The target is bovine interleukin-3, a cytokine that supports the growth of blood cell precursors. The site considered here combines helical surface with loops and mixes acidic side chains with exposed hydrophobic ones.

Target sequence: APQAKGLPVVTSRTPYSMLMKEIMDDLKKITPSPEGSLNSDEKNFLTKESLLQANLKVFMTFATDTFGSDSKIMKNLKEFQPVLPTATPTEDPIFIENKNLGDFRMKLEEYLVIIRNYLKSKNIWFS

The starting design is a helical minibinder of 85 residues: MSESDEERLLRLLYEAIQEARRNKDSSTAQQLAQYLERYYQPVKNGQVSRELIQRLRSMLRRMYRAFKEYESFRRLLAFVERQVQ

Computed backbone of the complex, before any changes:
């Protein structure tokens, strides 16, 4: 149905803070990478708005391959797709080493902080 | 006389791709080869720009954690770093 002037078609029943908490709780079950944290280049790369959607797809592909397409972590990640920018990527998305859960956890934890900040800046983040 | 920087880049890409492909039982090595092959054909065709070199450097830096033990990878990264300096 047509929307009133100026209002997007958005479901507000998705509390992104809850989705993120559930993902973070699932990540805590993974042994942390012994290498610790991302370097500044890796962190800065994740902040690129033009890649937010492409990077999410990389995490979703990893989650599908590792935990299954019906897994809770995959379903929760998918809920962020509609609210991220749809810009055409101009470079390769984030790299995650195949089958390396520690690498996945480390990079996704940082990515989640970045998309929380993005959603706050867009007034989409709700508790 | 030294080979051109573009010819050396092409050789370094080729060597890293071939080394990775020879490691047939490593999904990670095949992953490296797949990413590097995206750059091989443009470089072979002389389509080397500052933007392409910067994208390649960015990708190699993101892959360093996984491939720092591969000598061919380190040689490729070191060369690309010098091109951006």
């Amino acid at each position: 149905a047509p929307q009133a002037k100026g209002l997007p078609v958005v479901t507000s029943r998705t509390p992104y803070s809850m989705l993120m908490k559930e993902i973070m709780d699932d990540l805590k079950k993974i042994t942390p990478s012994p290498e610790g944290s991302l370097n500044s280049d890796e962190k800065n790369f994740l902040t690129k708005e033009s890649l937010l959607q492409a990077n999410l797809k990389v995490f979703m592909t990893f989650a599908t391959d590792t935990f299954g397409s019906d897994s809770k972590i995959m379903k929760n990640l998918k809920e962020f797709q509609p609210v991220l920018p749809t810009a055409t990527p101009t470079e390769d998305p984030i790299f995650i080493e195949n089958k390396n859960l520690g690498d996945f956890r480390m990079k996704l934890e940082e990515y989640l902080v970045i998309i929380r900040n993005y959603l706050k800046s867009k007034n989409i983040w709700f508790s | 006389m030294s080979e051109s920087d573009e010819e050396r880049l092409l050789r370094l890409l080729y060597e890293a791709i071939q080394e990775a492909r020879r490691n047939k039982d490593s999904s990670t090595a095949q992953q490296l080869a797949q990413y590097l092959e995206r750059y091989y054909q443009p470089v072979k065709n002389g389509q080397v720009s500052r933007e392409l070199i910067q994208r390649l450097r960015s990708m190699l830096r993101r892959m360093y954690r996984a491939f720092k033990e591969y000598e061919s990878f380190r040689r490729l990264l070191a060369f690309v770093e010098r091109q951006v300096q």

The binder's second and third helices face the target. They meet a loop running from Glu91 to Asn98, with Phe95 in its middle, and a helical patch bearing Asp41, Glu42 and Phe45. All structures and outcomes here are computed rather than measured, so real binding may differ. Each round applies a few substitutions to the reference, meaning the best design so far.

## Round 1: T28D, M63R, Y70R

In the starting binder, Thr28 hydrogen-bonds to target Glu97, Met63 rests against target Phe95, and Tyr70 lies in a loop with no lasting contact.

Together the substitutions are predicted to strengthen binding slightly, and this design becomes the reference. Asp28 lies against target Phe95, Glu97 and Asn98 and hydrogen-bonds to the Asn98 backbone, while Arg63 still touches Phe95. The benefit may be limited because Asp28 brings a negative charge near Glu97 and binder Gln31 loses much of its hold on the loop.

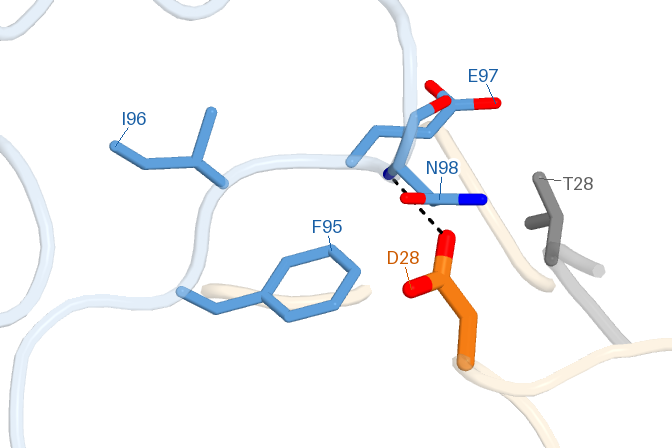
T28D beside target Phe95, Glu97 and Asn98, with the old side chain gray, the new one orange and target residues blue. The close-ups each come from a single predicted structure, whose polar contacts are dashed; the discussion ignores those that don't recur across predictions.

## Round 2: D28T, P42S, R63M

Two substitutions restore starting residues, replacing Asp28 along the target loop and Arg63 against target Phe95. Pro42, in helix 2, has no stable contact.

Computed binding goes down, and the reference stays. Thr28 touches only target Glu97, whereas Met63 keeps the Phe95 contact. Losing aspartate's backbone hydrogen bond is a plausible cause, though the substitutions are not tested separately.

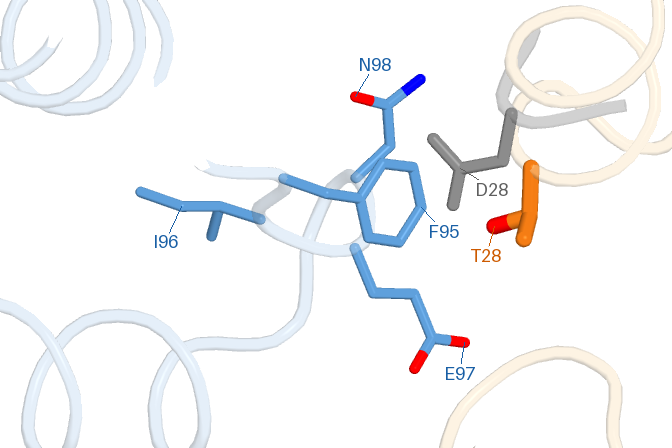
D28T beside target residues Phe95 through Asn98.

## Round 3: S26N, Y35R

Ser26 occupies a binder loop without a target partner, and Tyr35 in helix 2 leans on target Asp92.

Predicted binding is essentially unchanged, so neither substitution is kept. Arg35 forms a salt bridge with Asp92, but binder Arg65 loses its own with target Glu42. One charge pair may simply offset the other.

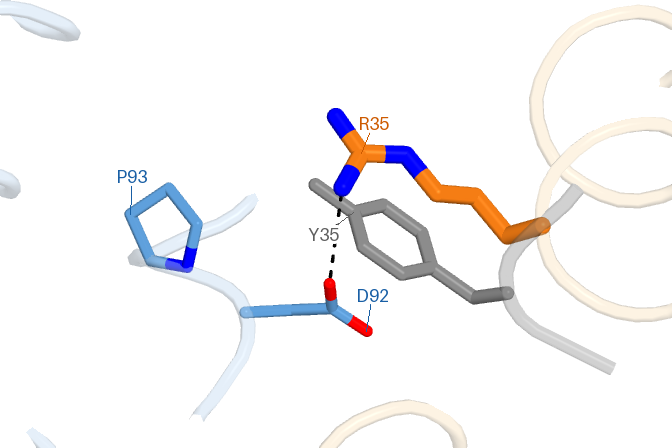
Y35R near target Asp92 and Pro93.

## Round 4: R50E, L52D, I53V

Arg50, Leu52 and Ile53 belong to binder helix 3, and none consistently touches the target.

The substitutions leave computed binding about level and are set aside. The new side chains also stay out of the interface, which probably explains why even a sizeable change in charge matters little.

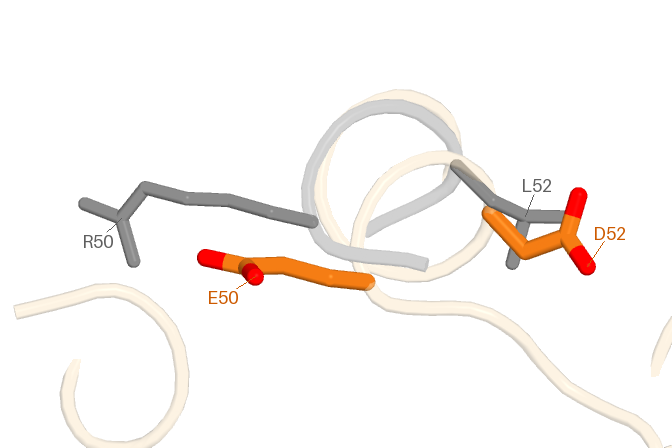
R50E and L52D, with no target residue near enough to be drawn.

## Round 5: Q31Y, M59H, R62K

Binder Gln31 grazes target Phe95, and Met59 grazes Asp92. Arg62 is more involved, lying against target Phe45 and hydrogen-bonding to the Pro93 backbone.

The result is a large predicted loss, and the reference stands. The binder can no longer be placed reliably, so there are no new contacts to interpret. Lysine may fail to reproduce arginine's hydrogen-bonding geometry, or either new ring may fit poorly.

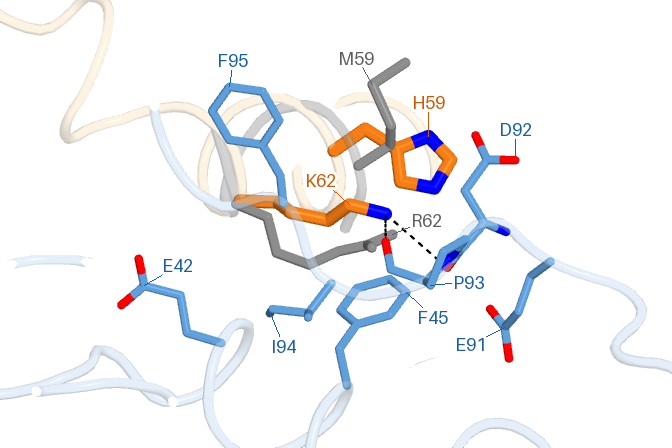
R62K and M59H among target Glu42, Phe45 and Glu91 through Phe95.

## Round 6: Q41E, A66V, F67M

In helix 3, Ala66 sits against target Phe95 and Phe67 brushes the same ring. Binder Gln41 has no regular contact.

This set is predicted to weaken binding greatly and is dropped. With the binder's position uncertain, contacts cannot explain why. Valine branches close to the backbone and might crowd Phe95, while replacing Phe67 could disturb the binder's own packing.

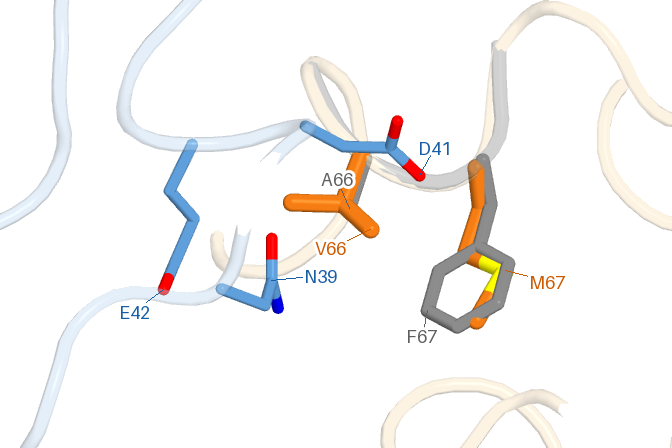
A66V and F67M, with the old binder overlaid on the new pose, near target Asn39, Asp41 and Glu42.

## Round 7: M59H, R61D, F67T

Binder Arg61 makes a salt bridge with target Asp41. Met59 and Phe67 only skim target Asp92 and Phe95, respectively.

Computed binding falls sharply, leaving the reference in place. No dependable arrangement of the complex emerges. An aspartate facing Asp41 would be expected to repel it, but M59H and a replacement of Phe67 each appeared in an earlier large loss and could contribute too.

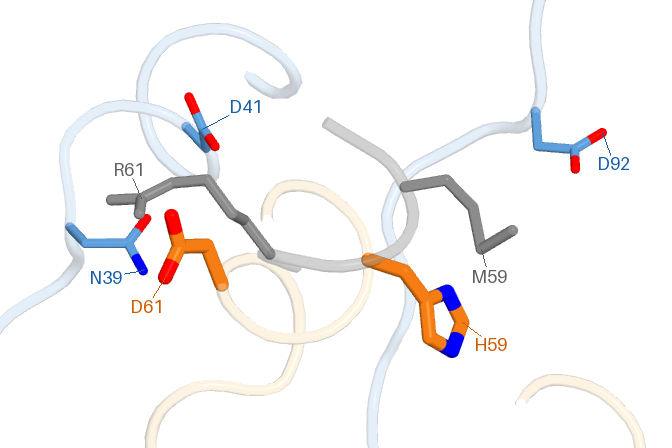
R61D and M59H near target Asn39, Asp41 and Asp92.

## Round 8: R61N, R63Y

Two arginines of helix 3 change: Arg61, paired with target Asp41, and Arg63, which touches target Phe95.

The pair is predicted to diminish binding severely and is not carried forward. The model finds no trustworthy placement for the binder. A rigid tyrosine ring may be hard to accommodate beside Phe95, but this round alone cannot separate the two substitutions.

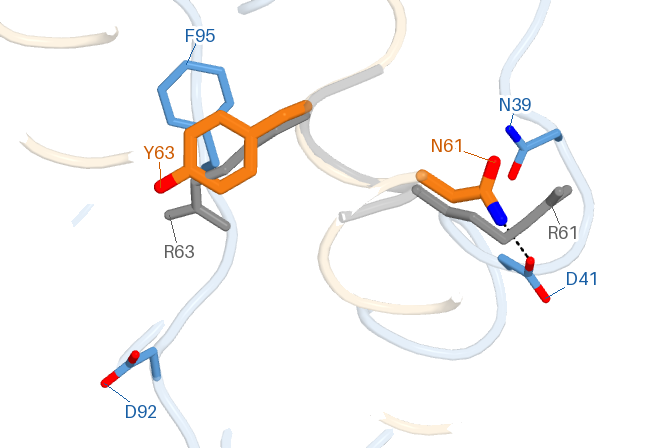
R61N and R63Y with target Asn39, Asp41, Asp92 and Phe95.

## Round 9: Q31W, R55Y

Both binder residues make only glancing contact, Gln31 with target Phe95 and Arg55 with target Glu91.

There is no appreciable predicted change, and the reference is retained. Tyr55 rests on Glu91 and hydrogen-bonds to it, while Trp31 finds no stable partner. Binder Arg62 loses its bond to the target Pro93 backbone, perhaps cancelling what is gained.

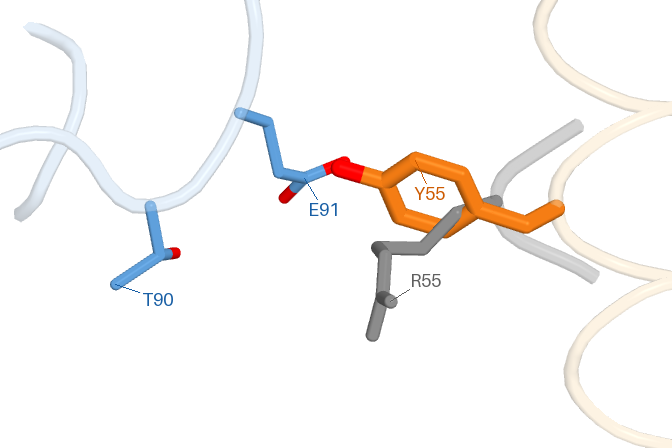
R55Y beside target Thr90 and Glu91.

## Round 10: D28L, R55N, A66N

Binder Asp28 lies along target Phe95, Glu97 and Asn98. Arg55 just reaches target Glu91, and Ala66 meets Phe95.

Computed binding holds roughly steady, so the reference is unchanged. Asn66 keeps the Phe95 contact and hydrogen-bonds to target Glu97, Asp103 and Lys107, but Leu28 and Asn55 disengage and the binder shifts. The design appears to trade one set of contacts for another.

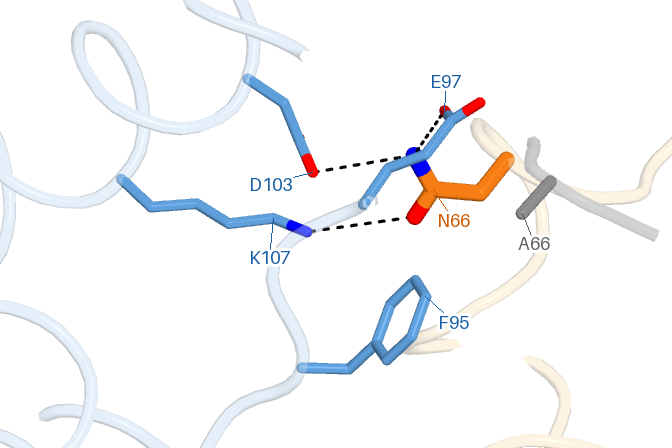
A66N among target Phe95, Glu97, Asp103 and Lys107.

## Round 11: S26N, R62Q

Binder Ser26 has no persistent contact, while Arg62 spans target Phe45 and the Pro93 backbone.

These substitutions are predicted to boost binding, and both enter the reference. Gln62 nestles against target Phe45 and Ile94, and Asn26 remains free of the target. Since S26N was also part of the neutral round 3, R62Q is the likelier contributor. An uncharged amide may suit these hydrophobic neighbours better than arginine or lysine.

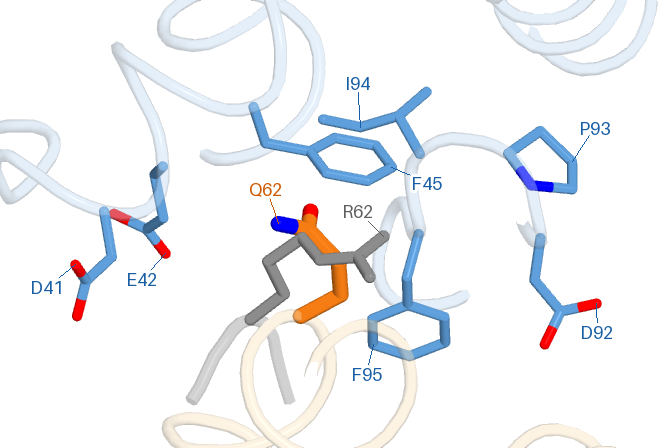
R62Q with target Glu42, Phe45, Pro93, Ile94 and Phe95.

## Round 12: Y35R, R63M, Y64R

In the new reference, Tyr35 touches target Asp92, Arg63 touches target Phe95, and Tyr64 has no steady partner.

A predicted gain follows, and all three substitutions are kept. Arg35 lies against Asp92 and hydrogen-bonds to the backbone of target Pro93 and Ile94. Met63 offers Phe95 a nonpolar surface, and Arg64 forms a salt bridge with target Asp41. Any of these could help. Y35R and R63M appeared earlier in sets that brought no gain, suggesting that their value depends on the accompanying residues or that Y64R matters most.

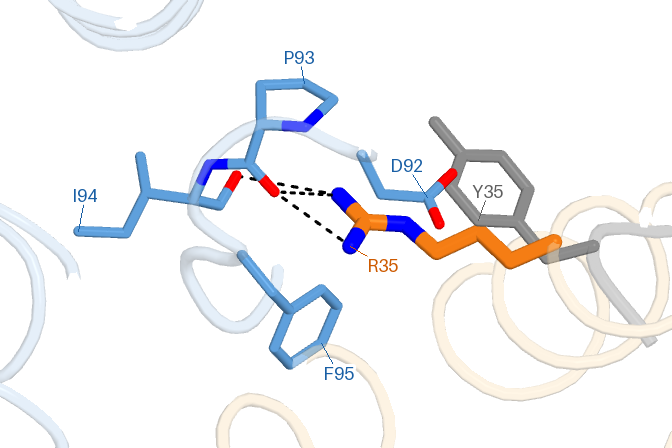
Y35R beside target residues Asp92 through Phe95.

## Round 13: N23D, R61N

Asn23 sits in a binder loop without regular target contact, and Arg61 still makes its salt bridge with target Asp41.

Computed binding goes up, making this design the reference. Asn61 hydrogen-bonds to Asp41 and, through its backbone, to target Asn39, while Asp23 stays unengaged. Binder Arg57 now supplies a salt bridge to Asp41, and Ser58 adds a hydrogen bond. This shared network may be what helps. The result also points to R63Y, or the different surrounding sequence, as the source of the loss in round 8.

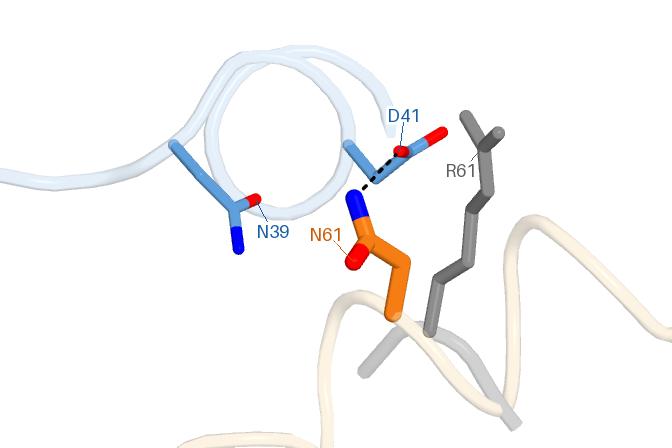
R61N beside target Asn39 and Asp41.

## Round 14: R35K, R57Y

Binder Arg35 contacts target Asp92 and hydrogen-bonds to the Pro93 backbone, while Arg57 pairs with target Asp41.

The changes are predicted to weaken binding and are discarded. Lys35 gains a salt bridge with Asp92 but lacks the backbone bond, and Tyr57 scarcely reaches Asp41. Either missing arginine interaction could account for the decline.

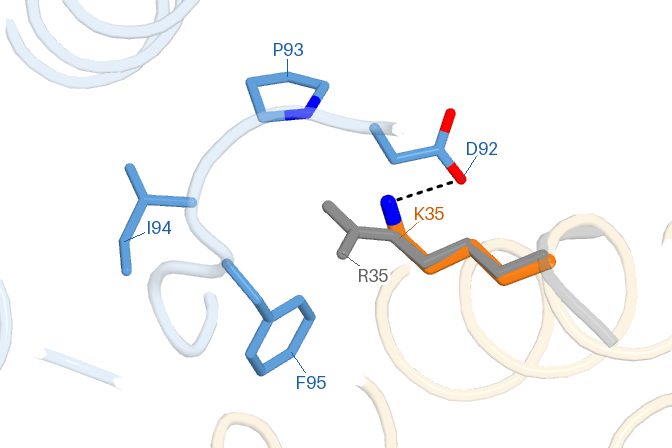
R35K next to target residues Asp92 through Phe95.

## What the predictions favor

The best design overall comes from round 13: MSESDEERLLRLLYEAIQEARRDKDNSDAQQLAQRLERYYQPVKNGQVSRELIQRLRSMLNQMRRAFKERESFRRLLAFVERQVQ

It carries N23D, S26N, T28D, Y35R, R61N, R62Q, Y64R and Y70R, with position 63 back at methionine. It is predicted to bind far more strongly than the starting design, and its interface is modelled with confidence.

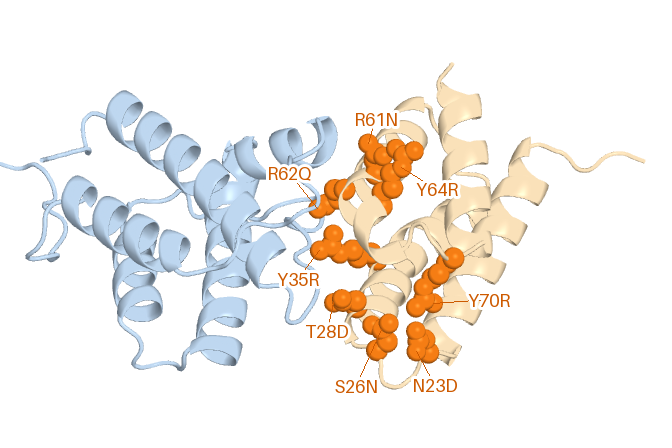
The final complex, with the target pale blue, the binder pale orange and side chains that differ from the start as orange spheres.

The predictions favor a binder that surrounds target Phe95 and hydrogen-bonds to the backbone of its loop. On helix 2, this means aspartate at 28 reaching the Asn98 backbone and arginine at 35 reaching that of Pro93, with Arg38 pairing with target Asp92. On helix 3, it means a flexible methionine at 63 and a small alanine at 66 against Phe95, plus a neutral glutamine at 62 against target Phe45 and Ile94.

Around the target's acidic helical surface, the favored side chains are hydrogen-bond donors and positive charges. Binder Arg57, Ser58 and Asn61 gather around Asp41, and Arg65 pairs with Glu42 and Asp103.

Because the substitutions came in groups, the cautions are tentative. The predictions disfavor sets that put an acid at binder position 61, histidine at 59, lysine at 62, tyrosine at 63 or valine at 66, as well as those that replace Phe67 or remove Arg35 and Arg57 together. They show little reward for changing only residues outside the interface, or for adding a contact at the cost of an existing one.